Shaping a minibinder against a bacterial cytidyltransferase-like protein

The target was a bacterial cytidyltransferase-like domain-containing protein: MDPMNNLRRLGMVARWKPVHLGHAAVLEALLDQAEEVVIGIGSSNRYDLHNPFTLDETAEMIRRVLGDDGRYSLIPVPDLGHGPRWREMVAGLMGPLDLFVTANAYVRDLLQDVYPITHPVRLVPPERRIPLDGTAVRKAMARGDGWRPLVPPPVAALIDERGLAQRFRREFGLATLALDTPPPID

The starting design was a 70-residue minibinder: KKLTDKEKLKLYKKYKKKLKKKLGDKDEKKFKGYADWLYDLIFADDDEEEIMYSVASFFAWSVDDFDDFF

Computed backbone of the complex, before any changes:
Amino acid sequence: MDPMNNLRRLGMVARWKPVHLGHAAVLEALLDQAEEVVIGIGSSNRYDLHNPFTLDETAEMIRRVLGDDGRYSLIPVPDLGHGPRWREMVAGLMGPLDLFVTANAYVRDLLQDVYPITHPVRLVPPERRIPLDGTAVRKAMARGDGWRPLVPPPVAALIDERGLAQRFRREFGLATLALDTPPPID
Amino acid sequence: KKLTDKEKLKLYKKYKKKLKKKLGDKDEKKFKGYADWLYDLIFADDDEEEIMYSVASFFAWSVDDFDDFF
Repeated sequence: MDPMNNLRRLGMVARWKPVHLGHAAVLEALLDQAEEVVIGIGSSNRYDLHNPFTLDETAEMIRRVLGDDGRYSLIPVPDLGHGPRWREMVAGLMGPLDLFVTANAYVRDLLQDVYPITHPVRLVPPERRIPLDGTAVRKAMARGDGWRPLVPPPVAALIDERGLAQRFRREFGLATLALDTPPPID
Repeated sequence: KKLTDKEKLKLYKKYKKKLKKKLGDKDEKKFKGYADWLYDLIFADDDEEEIMYSVASFFAWSVDDFDDFF
């Protein structure tokens, strides 16, 4: 039962690759906040070490987290390599929104004159926040161990059923591990 | 505890340095965008616990994961 003062329509674009526990908390918070949620799957036209799961695989991960809930929709949002054109595409695809949710400051800069913008941290209650990032999950997959506890069980099941962790390791494992040593942070 | 503006500024400077180190020197526009957002998150509330949750989630979800699509 939605609260009486929830937003009517909100949207968010992210890569969701793979859907991990932090993503799941955000996705659930989106549905808690609005009558209708438009979820954009970013980089839908890319397949590389940062986008190692297809649009169809990513969409299914999201559906396994959110279930059969008629209040959300999934749309592909391809990369265009051109910020202003990407902005116009997103505005056209999503239509009017009461709020656009993004953790990406460049996306905020592109869309802040079209939509009110908020960071997902403002939507997830503190007790439900899971400070997990997709790079950590992909590095665990590249090592061949430790990734299952970082994703929702239904997502882990999908990854196992379709052999996606083995595929990831084979195709992107070494390149992913090459990203494993960021500069020191003071 | 409720933080004063001076205490919030000290917190902002601390985490702005962390942000700079994570992003490196390669993309000043990206750093400025996230630094401005970090400031807004810290100064949006007076409660230290809420501010610290926001900062932790900001780093996990902004800097490390939701980058690099358009």

The site included the target's stretch from T102 to R108, a largely nonpolar patch from H119 to V124, and a loop from R129 to D133. The binder met it with its second and third helices and its tail. Every structure and binding effect here came from computation, with no experiment behind it. Each candidate was compared with its parent, the best design up to that point.

D65->Q made predicted binding no different. This tail aspartate had hydrogen-bonded to target H20, H23 and the G134 backbone, while glutamine only grazed target D133. Those bonds seemed dispensable, and the parent stayed.

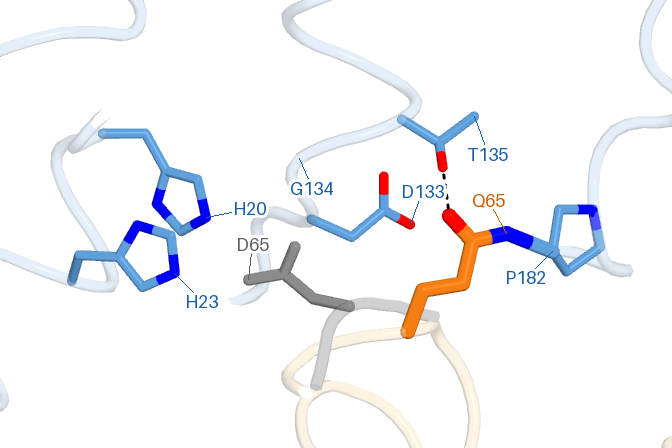
D65->Q near target H20, H23, D133 and G134, with the old side chain gray, the new one orange and target residues blue. Each close-up shows one of several predicted models, with close polar atoms joined by dashes; a bond that most other predictions lack is treated as absent in the text.

When S54->D was introduced into the parent, modelled binding was improved. On the third helix, serine had scarcely reached target V121 and R129. Aspartate formed a salt bridge with that arginine, a plausible source of the gain, and binder K29 also paired with target D109. The swap was kept.

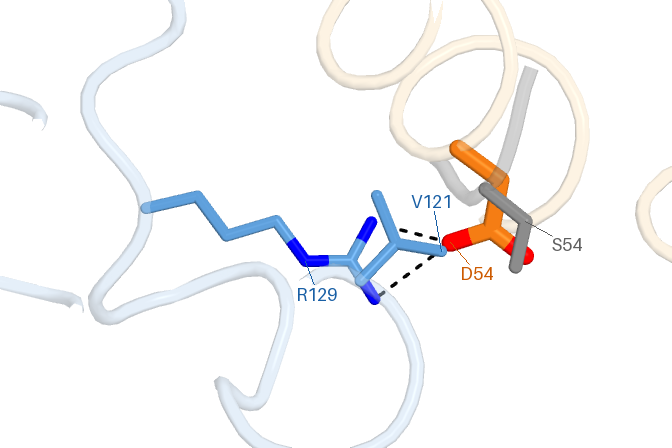
S54->D beside target V121 and R129.

Applied to this binder, F66->T + F69->L was predicted to be neutral. In the tail, position 66 had no lasting contact before or after. Leucine at 69 retained target R15 and V107 but lost V13, A14 and W86, perhaps offset by binder F70 meeting target L110. Neither swap was kept.

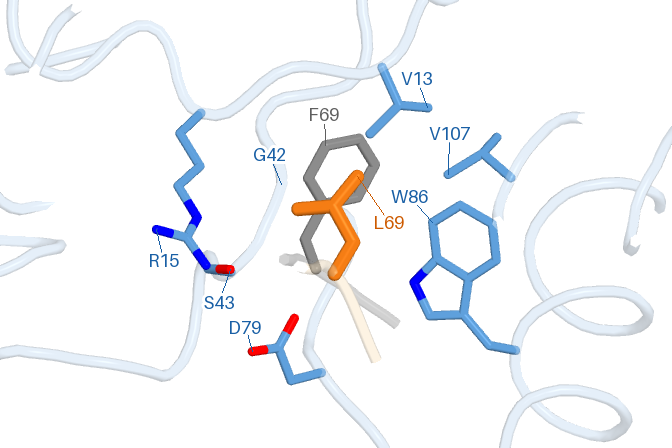
F69->L among target V13, R15, W86 and V107.

The A44->I + F66->I pair was neutral for predicted affinity. The larger side chain at 44, on the second helix, settled against target R122, while position 66 remained unengaged. Even new salt bridges to target R108 and R122 brought no clear benefit, so the parent stood.

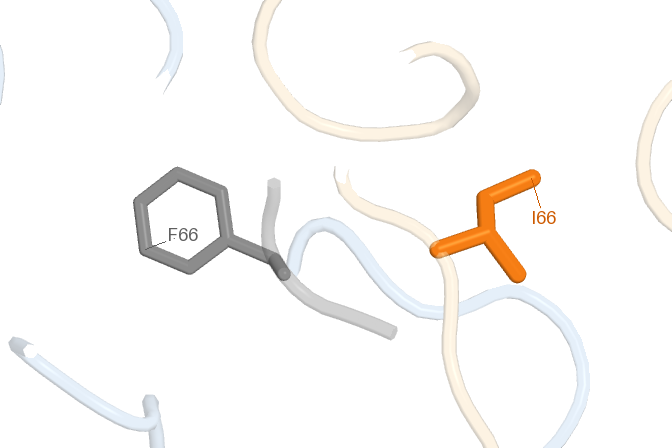
F66->I, with the old binder laid onto the new pose and no target residue close enough to draw.

When Y53->N + A60->I went into the parent, computed binding improved. On the third helix, residue 53 stayed against target P126 and added a hydrogen bond from its backbone to R129. Isoleucine at 60 touched target P131, where alanine had also touched L132. Binder D40 and D54 gained salt bridges to target R108 and R122, respectively. Both swaps went forward, and neither could be credited alone.

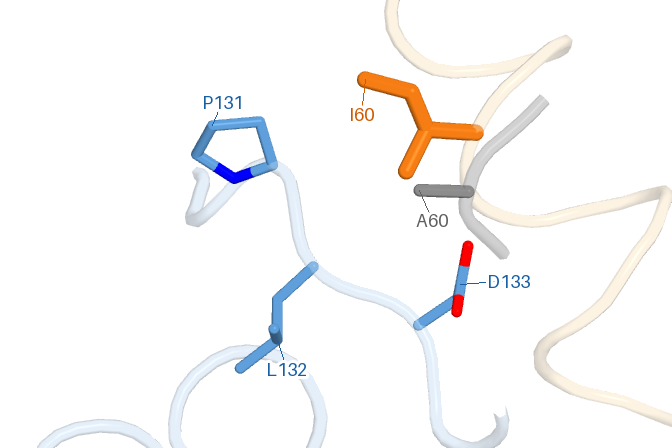
A60->I beside target P131, L132 and D133.

S57->M made predicted binding stronger. This third-helix serine had lain against target V121 and R129, hydrogen-bonding to the latter. Methionine gave up the bond but kept both neighbours and reached target P131, suggesting that wider nonpolar coverage was worth more here. This became the parent.

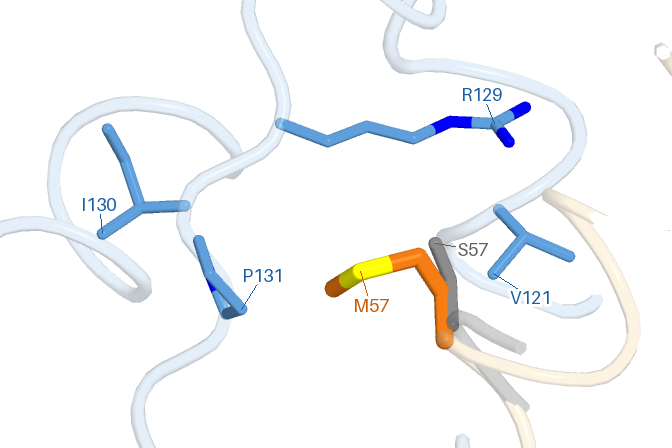
S57->M among target V121, R129, I130 and P131.

When F58->L was introduced, modelled binding was greatly weakened. The third-helix phenylalanine had rested on target H119, which leucine hardly reached. A broad aromatic ring probably suited the histidine better than a shorter, branched chain. F58 stayed.

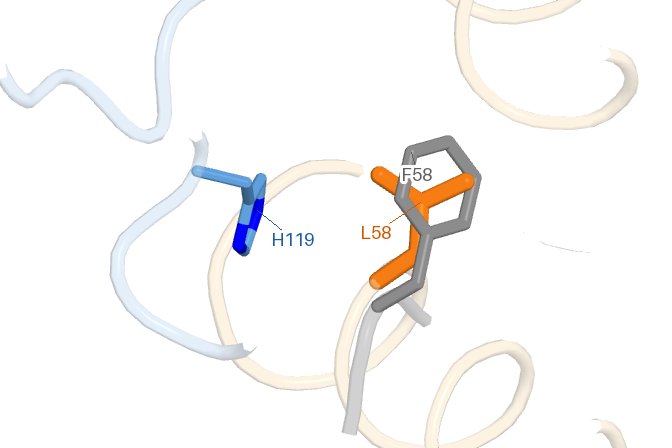
F58->L beside target H119.

Applied to the parent, D67->N was predicted to be neutral. The tail aspartate had leaned on target H50, whereas asparagine only brushed H50 and R15. The charge seemed to matter little in this parent, which was retained.

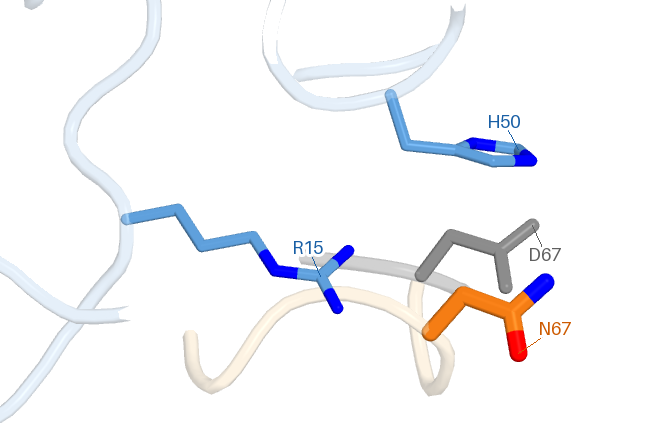
D67->N near target R15 and H50.

The W37->D + D67->F pair sharply reduced predicted affinity. From the second helix, tryptophan had covered target T102 through A105, R108, I117 and H119. Aspartate formed a salt bridge with R108 but otherwise kept only H119, and phenylalanine at 67 lost the contact with target H50. Losing the broad tryptophan surface was a likely cause, though the swaps were not separated. Both were dropped.

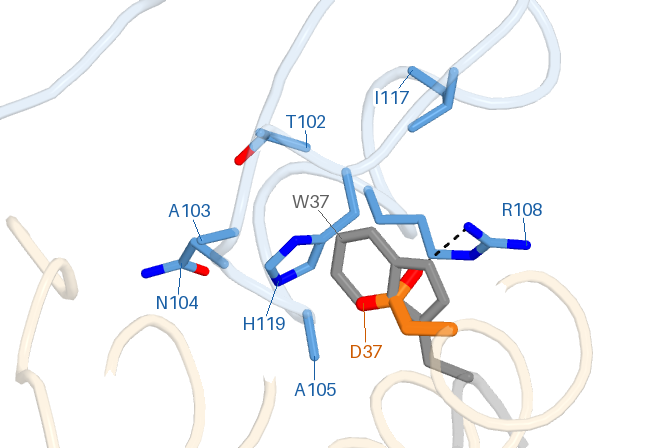
W37->D among target T102 through A105, R108, I117 and H119.

When I60->L entered the parent, computed binding declined. Leucine kept target P131 and L132 and even added D133, but binder W61 lost its hydrogen bond to the target's I130 backbone. The different branching may have disturbed how the helix sat against this loop. Isoleucine remained.

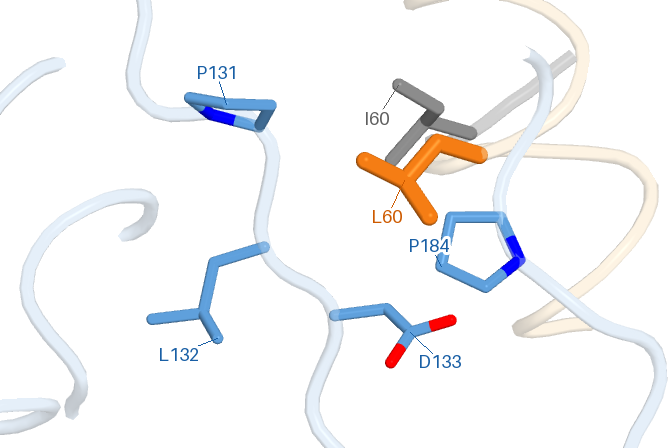
I60->L beside target P131, L132 and D133.

Y34->N made essentially no difference to predicted binding. The second-helix tyrosine had lain on target N104 and A105 and hydrogen-bonded to the A105 backbone, while asparagine made only glancing contact. A new salt bridge between binder D68 and target R15 may have compensated. The swap was not kept.

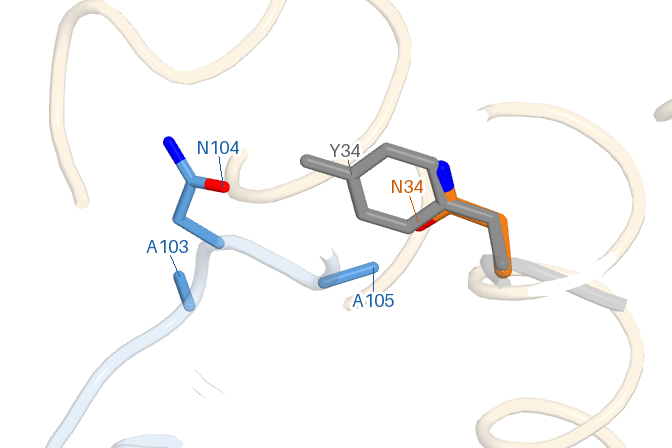
Y34->N near target A103, N104 and A105.

When F66->V was introduced, modelled binding was left essentially unchanged. Neither residue held a persistent contact with the target, echoing the earlier candidates with threonine and isoleucine here. The parent stayed.

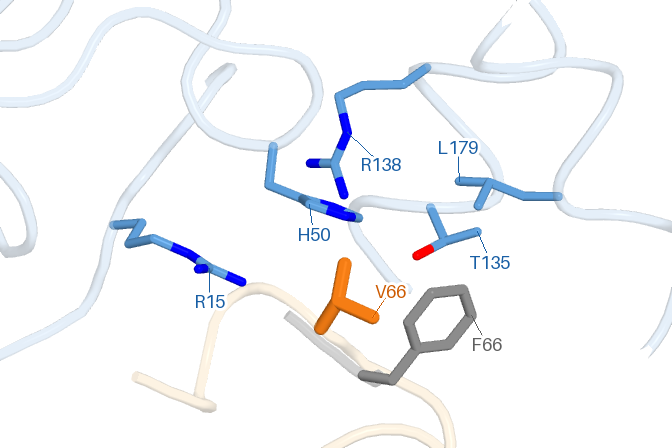
F66->V with target R15, H50, T135 and R138.

Applied to this binder, N53->D + W61->E was predicted to be detrimental. The third-helix tryptophan had nestled among target V26, H119, P120, V121 and V124, and hydrogen-bonded to the I130 and L132 backbones. Glutamate kept only H119 and P120, and its charge probably suited this greasy patch poorly. However, position 53 also lost its hydrogen bond to target R129, so the cause was not isolated. Both swaps were discarded.

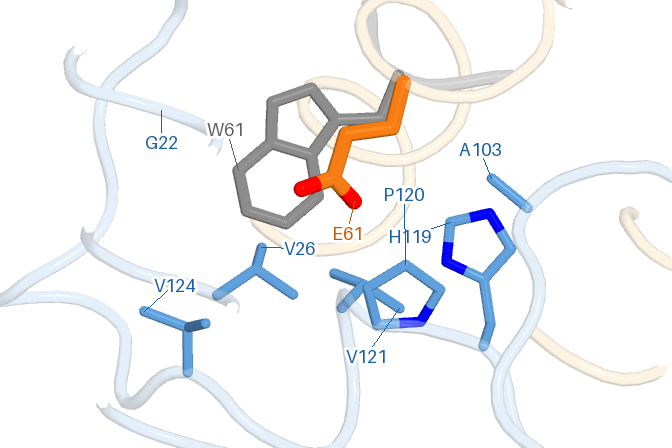
W61->E among target V26, H119, P120, V121 and V124.

The W37->M + F66->L pair was neutral with respect to computed affinity. Methionine lost target T102 and I117 but preserved the tryptophan's other contacts, and position 66 again had no stable partner. A long nonpolar chain apparently could do much of the ring's work at 37. The parent was unchanged.

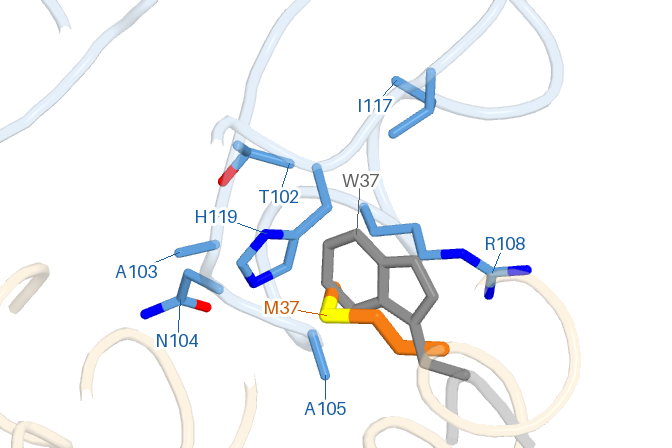
W37->M among target T102 through A105, R108, I117 and H119.

When W61->M was introduced into the parent, predicted binding held steady. Methionine still covered target H119, P120 and V121, though it lost V26, V124 and both backbone hydrogen bonds. Nonpolar contact with that patch seemed more important than those bonds. Tryptophan was retained.

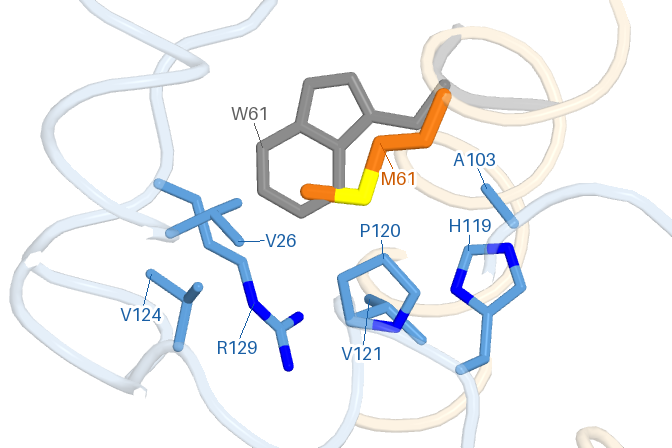
W61->M among target V26, H119, P120, V121 and V124.

S62->P made modelled binding much weaker. The third-helix serine had hydrogen-bonded to target H119 and the A103 backbone. Proline made neither bond and touched target D133 instead, while binder N53 and W61 each lost a hydrogen bond. Proline lacks both a hydroxyl and a backbone amide hydrogen, so missing bonds and a distorted helix could each have contributed. Serine stayed.

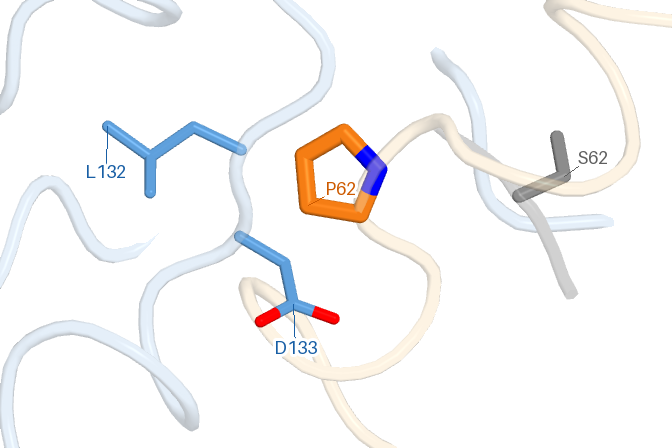
S62->P near target L132 and D133, with the old binder laid onto the new pose.

When D64->N was introduced, predicted binding was improved. At the end of the third helix, aspartate had made little contact with target D133, another acid. Asparagine lay against it and formed a hydrogen bond, plausibly replacing repulsion with attraction. Binder D65 also gained a salt bridge to target R138. The swap was carried forward.

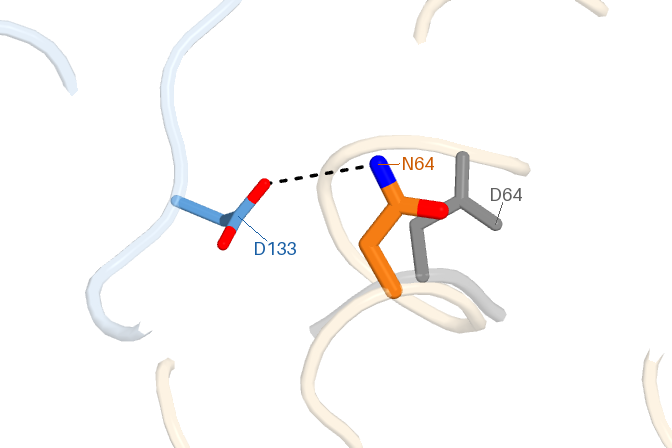
D64->N beside target D133.

Applied to this new parent, D54->K was predicted to be neutral. Lysine kept the contact with target V121 but lost the salt bridge to R129. Binder E50 paired with that arginine instead, which may explain why the charge reversal was tolerated. Aspartate remained.

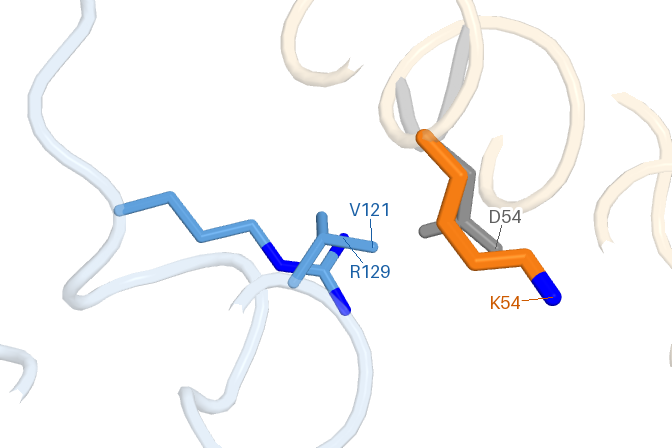
D54->K beside target V121 and R129.

The best design carried Y53->N + S54->D + S57->M + A60->I + D64->N. It had a confidently modelled interface and was predicted to bind far better than the start.

Its sequence was: KKLTDKEKLKLYKKYKKKLKKKLGDKDEKKFKGYADWLYDLIFADDDEEEIMNDVAMFFIWSVNDFDDFF

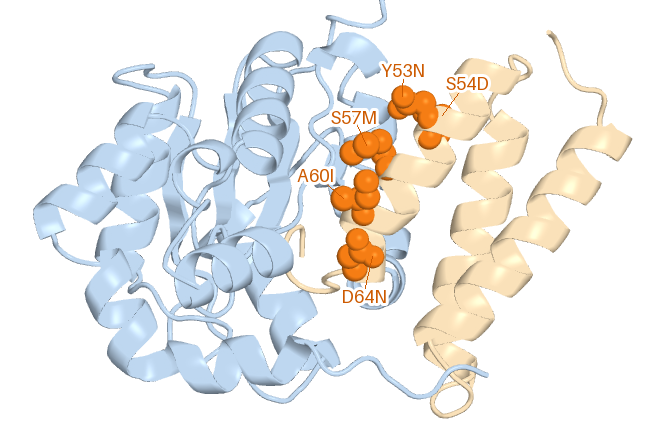
The whole final complex, with the target pale blue, the binder pale orange and side chains that differ from the start as orange spheres.

So what did this target want? The predictions favored large nonpolar side chains at binder positions 37 and 61, covering the target around A103 and from H119 to V121, with methionine tolerated in place of tryptophan. They preferred phenylalanine to leucine at binder 58, against target H119, and methionine at 57 and isoleucine at 60, against target P131. Among polar binder residues, they favored serine at 62, bridging target A103 and H119, a neutral amide at 64 facing target D133, and an acid within reach of target R129. Binder positions 34, 65 and especially 66 tolerated the swaps tried. The predictions argued against leucine at 58 or 60 and proline at 62 and, less certainly because those swaps came in pairs, against acids at 37 and 61.